Researcher: A helical methionine, with a leucine beside it, stands out in a largely charged site on our target, small ribosomal subunit protein eS24.

The target sequence: MDIDIIEEDENPMLHRTDVRFEVVHDEATPSRLSVRDSLAATLNKDAEEVVIHKLDTKFGMRKTVGYAKVYDNPEYARDVEQDHMLERNKIVADGEEEAEEA

The starting nanobody: QLQLVESGGGLVQAGGSMRLSCAASRNIGDLEVGWHRQAPGKQRELVAKIAGRVNVYADSVKGRFTISRDNTKNTVYLQMNSLKVEDTAVYYCAADDFENMRTYWGQGTQVTVSS

The two are predicted to dock like this:
Amino acid sequence: MDIDIIEEDENPMLHRTDVRFEVVHDEATPSRLSVRDSLAATLNKDAEEVVIHKLDTKFGMRKTVGYAKVYDNPEYARDVEQDHMLERNKIVADGEEEAEEA
Amino acid sequence: QLQLVESGGGLVQAGGSMRLSCAASRNIGDLEVGWHRQAPGKQRELVAKIAGRVNVYADSVKGRFTISRDNTKNTVYLQMNSLKVEDTAVYYCAADDFENMRTYWGQGTQVTVSS
Repeated sequence: MDIDIIEEDENPMLHRTDVRFEVVHDEATPSRLSVRDSLAATLNKDAEEVVIHKLDTKFGMRKTVGYAKVYDNPEYARDVEQDHMLERNKIVADGEEEAEEA
Repeated sequence: QLQLVESGGGLVQAGGSMRLSCAASRNIGDLEVGWHRQAPGKQRELVAKIAGRVNVYADSVKGRFTISRDNTKNTVYLQMNSLKVEDTAVYYCAADDFENMRTYWGQGTQVTVSS
């Protein structure tokens, strides 16, 4: 999939940037987490810093328009976002760490 | 379309209090909502905002101003205490439509703080 950034709007008091983007895809509509990971890579951000809020696939087209809130670090995302949005984007709550490989 | 209508502004003496209201034409519970102000000859600045789970404030108003909302009335409030002459401005209600990266604005209400 290819991601094009359409608009960025900085929100310094919230330590984030609001991003509108477009996904061009060859096959089926991509999953929320697949888009999040691709957008994070495009922006050189960690996946837990990117919160996908909206994905809207254009009728009859291989394009999806999306809206994300991209935080300076995961702690700001956890402070601002409601729990259901954090869960939908698999952002780990309250300083919990993922298990590390040995 | 979203329409925002501010009320509650006027003349107040320094040290006084005032409460601004912003009535929305539809449910705004999923939007980020806030207040901006513009003093004569200055750029519009964010004063306070409700974003998801947090309220944020400009440094110049922290401890004096409180933003709140009543989702059952589609209304946003700004409680302003310990007012200073420097708070004199037109105050604008704003709501951010995250899907379209678009901000809706009210017409503004004048707040004048006299010494």

Modeller: Those are target M13 and L14, numbering each chain sequentially rather than by antibody convention. Every structure and binding effect here is computed and would need confirming by experiment.

Researcher: Does the binder swap Y57T, in CDR2, improve binding, or is it a liability?

Modeller: Neither; it's predicted to be neutral, so the starting design remains the baseline. Both side chains only graze target M13. Binder R53 shifts its backbone hydrogen bond from target V80 to D79 and loses packing against V80 and E81, at no evident net cost.

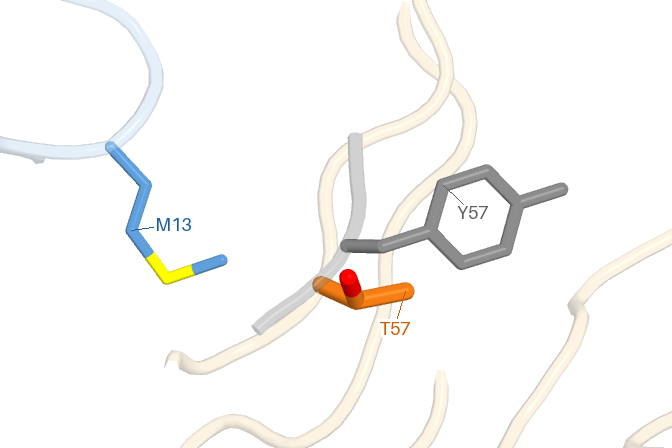
Y57T beside target M13, with the old side chain gray, the new one orange and target residues blue. Here and below, any dashes link polar atoms that lie close in one sampled model; the text goes by what most predictions agree on, which may be fewer bonds.

Researcher: Would F98W, in CDR3, bind any differently from the baseline?

Modeller: No, essentially no differently in the prediction. Either ring rests against target Y67 and K69, so the larger one seems to add little. Binder R53 shifts as in the previous step. F98 stays.

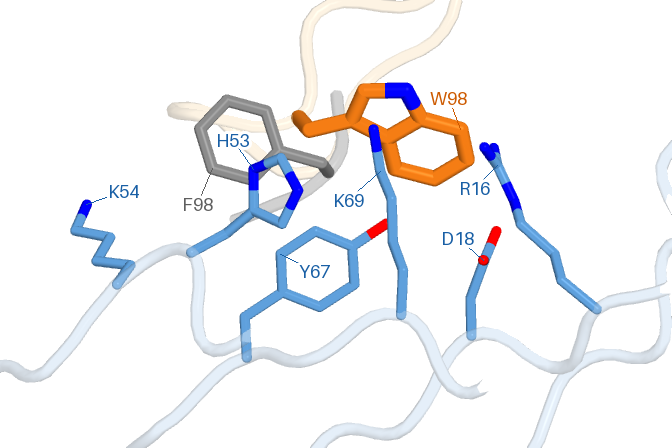
F98W with target residues including Y67 and K69.

Researcher: Does Y57I outperform the baseline?

Modeller: No, they're expected to bind alike. Isoleucine also just brushes target M13, while binder K49 loses its contact with target L14. The swap is dropped.

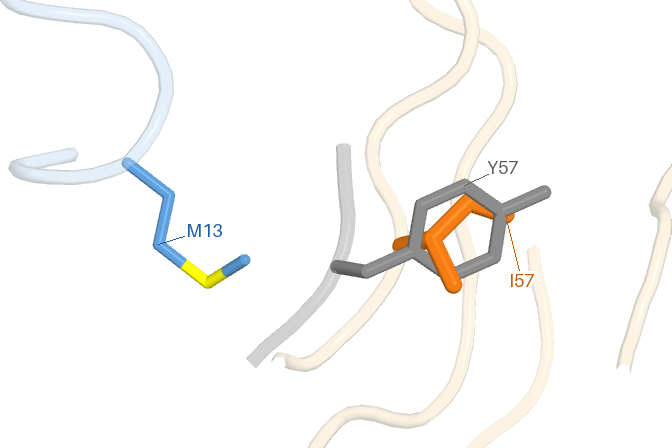
Y57I beside target M13.

Researcher: Is E32Y, in CDR1, likely to strengthen binding?

Modeller: No, it's predicted to weaken it greatly. Binder E32 forms salt bridges with R16 and K69 on the target's strands. With tyrosine, no reliable bound arrangement emerges, plausibly because a neutral ring cannot balance those positive charges. E32 stays.

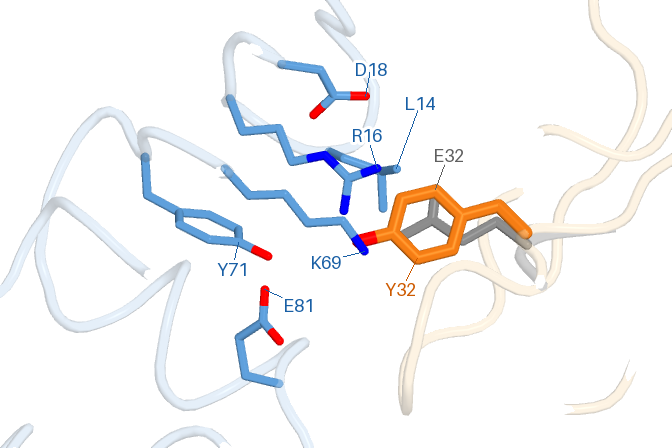
E32Y laid onto the baseline pose, near target R16 and K69.

Researcher: Does R53K, in CDR2, help binding or hurt it?

Modeller: It improves predicted binding and becomes the baseline. Like arginine, lysine makes a salt bridge with target D83, hydrogen-bonds to the backbones of R78 and V80, and lies against V80, E81 and Q82. It adds a hydrogen bond to the target's E81 backbone, suggesting that its compact charged tip fits better among these carbonyls.

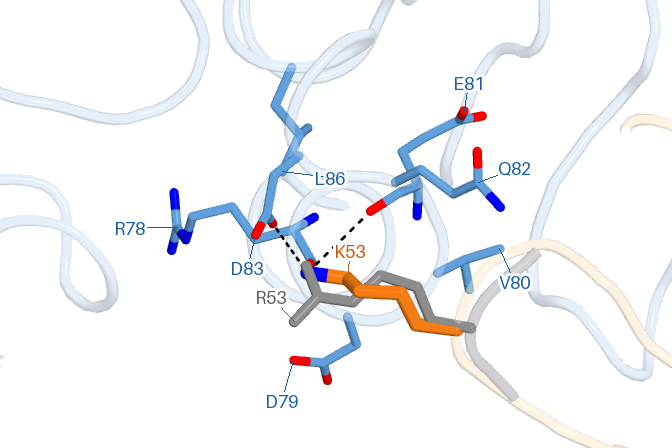
R53K with target R78, V80, E81, Q82 and D83.

Researcher: Would A51K, also in CDR2, change binding?

Modeller: Yes, modelled binding is far weaker, so A51 stays. Alanine sits against target L14, whereas the lysine variant cannot be placed with confidence. Burying a charge beside that leucine may be the problem.

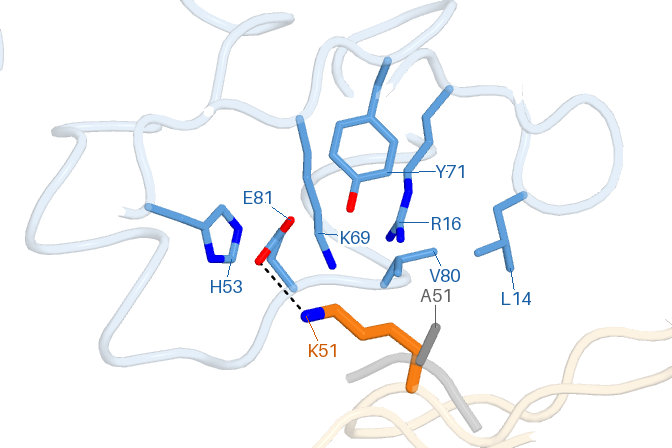
A51K near target L14, R16 and K69.

Researcher: Does A51Y outperform the baseline?

Modeller: No, it's predicted to underperform badly and is discarded. Again, alanine's fit against target L14 gives way to an uncertain pose. Tyrosine is uncharged, so here I suspect its rigid bulk.

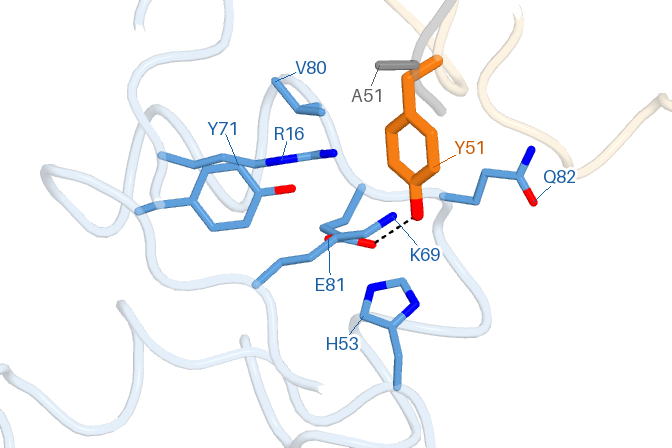
A51Y near target R16, Y71 and V80.

Researcher: Is V56Y, in CDR2, likely to strengthen binding?

Modeller: No, it's expected to weaken it. Valine nestles against target M13 and L14; tyrosine keeps both and also reaches V80. Those contacts don't explain the loss, though a compact side chain may fit more comfortably. V56 stays.

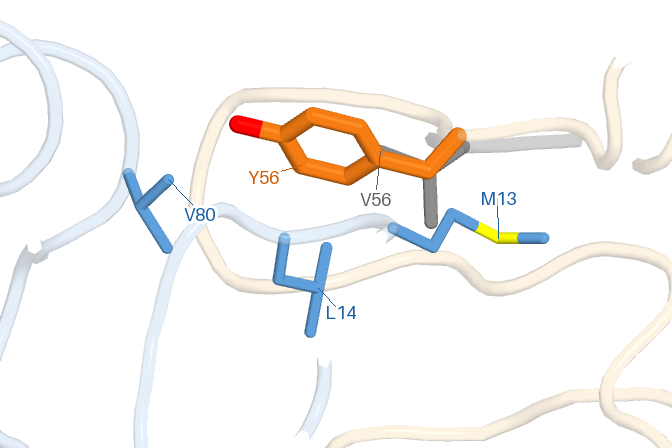
V56Y with target M13, L14 and V80.

Researcher: Is E32N an improvement or a liability?

Modeller: A severe liability in the prediction, so E32 stays. Asparagine cannot make glutamate's salt bridges with target R16 and K69, and the variant has no dependable pose. Since a small amide and a large ring both fail, the missing charge is the likely cause.

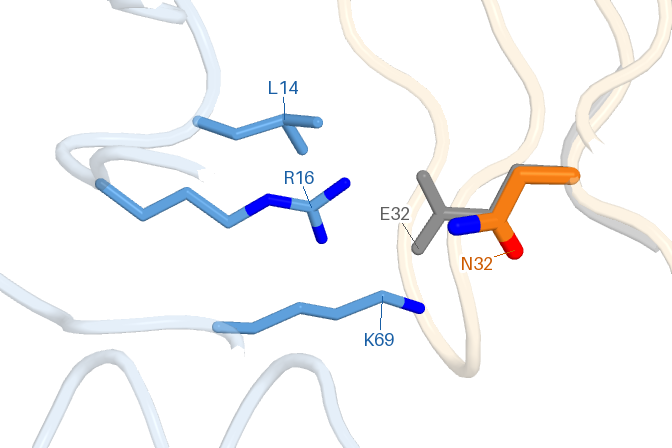
E32N laid onto the baseline pose, near target L14, R16 and K69.

Researcher: Would A51M bind any differently?

Modeller: No, computed binding is essentially unchanged, and A51 stays. Methionine keeps the contact with target L14 and extends to V80. Size alone therefore seems not to be the limit: a flexible, nonpolar chain is tolerated where lysine and tyrosine are not.

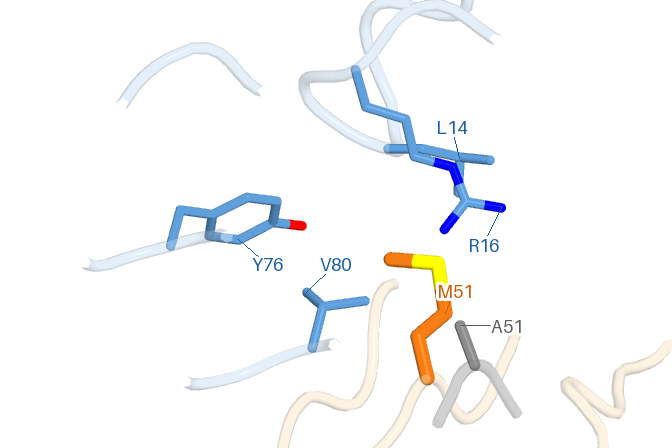
A51M with target L14, R16, Y76 and V80.

Researcher: Does E99N, in CDR3, outperform the baseline?

Modeller: No, they're predicted to perform alike. Glutamate has a salt bridge and a backbone hydrogen bond with target K54, which asparagine scarcely reaches. That pairing apparently contributes little, perhaps because water competes for it. E99 stays.

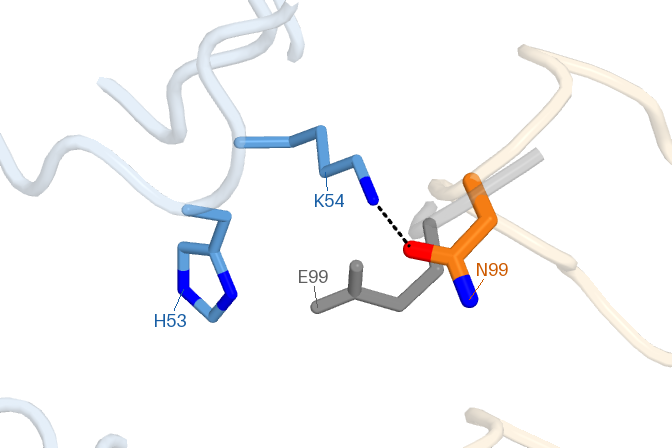
E99N beside target H53 and K54.

Researcher: Is M101W, in CDR3, likely to strengthen binding?

Modeller: Yes, that's the prediction, and it joins R53K in the baseline. Methionine contacts target R20 and Y67. Tryptophan keeps those, spreads over E7, D9, D18 and V19, and hydrogen-bonds to E7. A broad ring with an NH donor seems well suited to this acidic face of the strands. Binder F98 also gains contact with target H53.

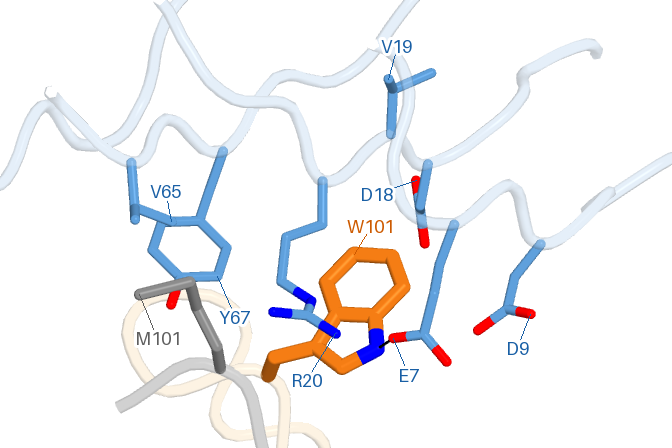
M101W with target E7, D9, D18, V19, R20 and Y67.

Researcher: Does F98I improve binding, or is it a liability?

Modeller: It improves modelled binding and is carried forward. Phenylalanine now touches target D18, H53, Y67, A68 and K69; isoleucine retains only D18, H53 and K69. The contacts alone don't explain the gain, but a smaller hydrophobic group may settle more easily alongside binder W101.

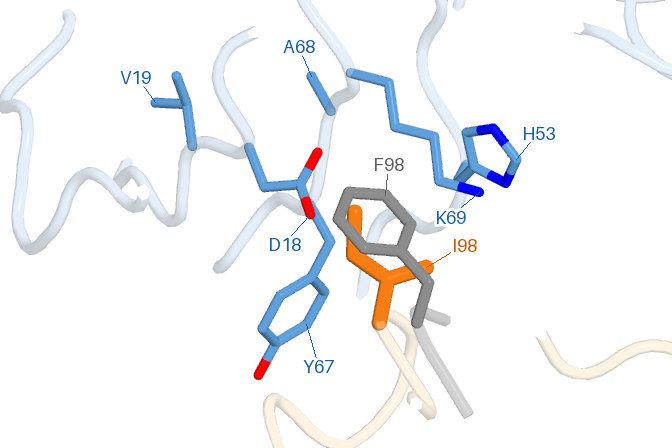
F98I with target D18, H53, Y67, A68 and K69.

Researcher: Would I98K bind differently from this baseline?

Modeller: Yes, more weakly, by prediction. Lysine makes salt bridges with target D9 and D18 and leans on Y67, but gives up isoleucine's contacts with H53 and K69. The new pairs may not repay the lost packing and the cost of stripping water from a charge. I98 stays.

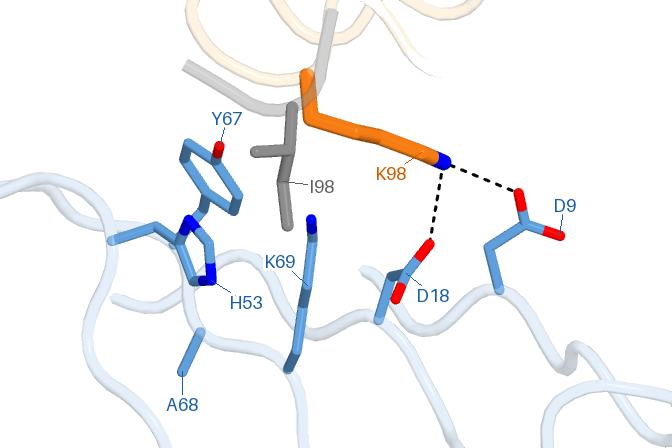
I98K with target D9, D18, H53, Y67 and K69.

Researcher: Does the reversal W101M outperform the baseline?

Modeller: No, it's predicted to fall far behind. The hydrogen bond to target E7 disappears, and the footprint shrinks back to R20 and Y67. This step suggests that tryptophan's coverage still matters with binder I98 present. W101 stays.

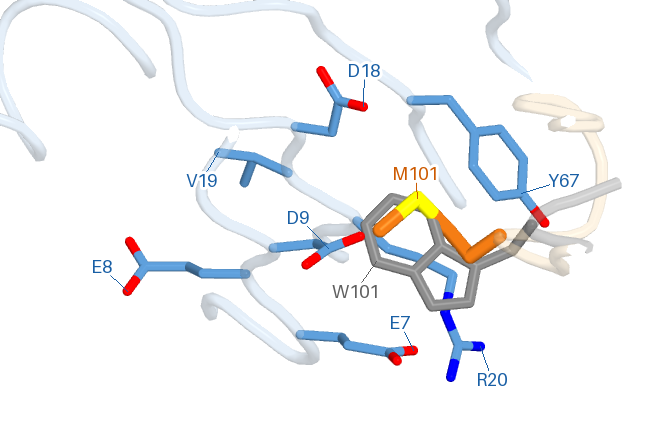
W101M with target E7, D9, D18, R20 and Y67.

Researcher: Is D30S, in CDR1, likely to strengthen binding?

Modeller: No, it's expected to be neutral. Neither aspartate nor serine makes lasting contact with the target, and D30 stays.

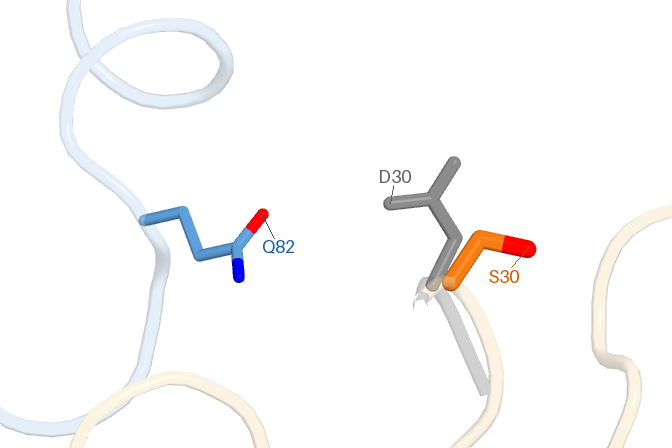
D30S with target Q82.

Researcher: Does Y57W help binding or hurt it?

Modeller: Neither, in the prediction, so Y57 stays. Tryptophan only skims target M13, as tyrosine does, and binder K49 slips off target L14 without apparent penalty.

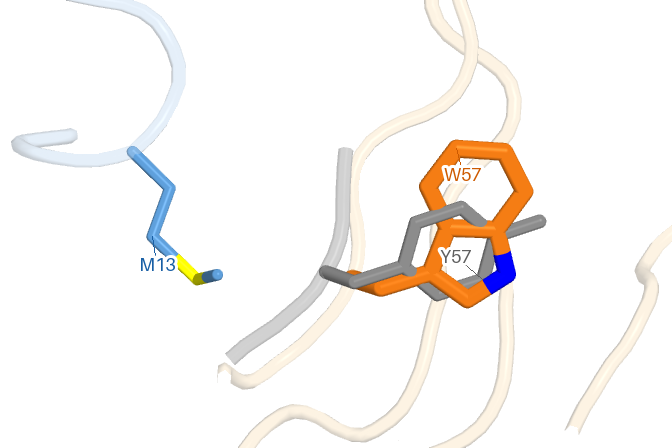
Y57W beside target M13.

Researcher: Which design comes out best overall?

Modeller: R53K/F98I/M101W, which has a confidently modelled interface and is predicted to bind far better than the start.

Its sequence: QLQLVESGGGLVQAGGSMRLSCAASRNIGDLEVGWHRQAPGKQRELVAKIAGKVNVYADSVKGRFTISRDNTKNTVYLQMNSLKVEDTAVYYCAADDIENWRTYWGQGTQVTVSS

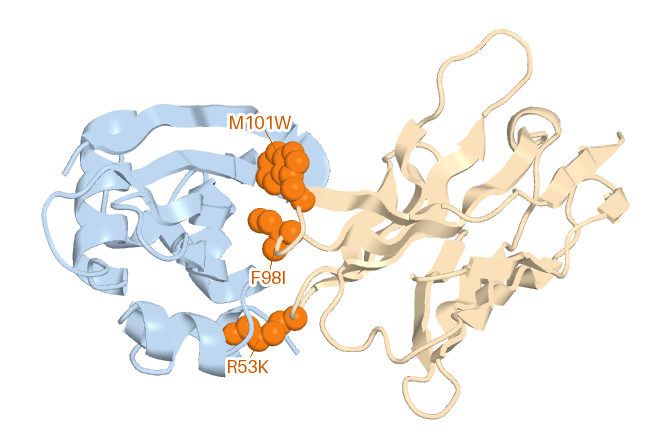
The final complex, with the target pale blue, the binder pale orange and the R53K/F98I/M101W side chains as orange spheres.

Researcher: What does this target want from a binder?

Modeller: The predictions favor a negative charge at binder position 32, facing target R16 and K69, and lysine at 53, meeting target D83 and the nearby backbone. In CDR3 they favor tryptophan at 101, lying across the strands and bonding to target E7, together with a compact hydrophobic isoleucine at 98. Small nonpolar residues at binder 51 and 56 suit the target's M13 and L14 patch, with methionine tolerated at 51.

The swaps tried at binder 30, 57 and 99 make little predicted difference. The predictions argue against neutralizing 32, putting lysine or tyrosine at 51, tyrosine at 56 or lysine at 98, and returning 101 to methionine.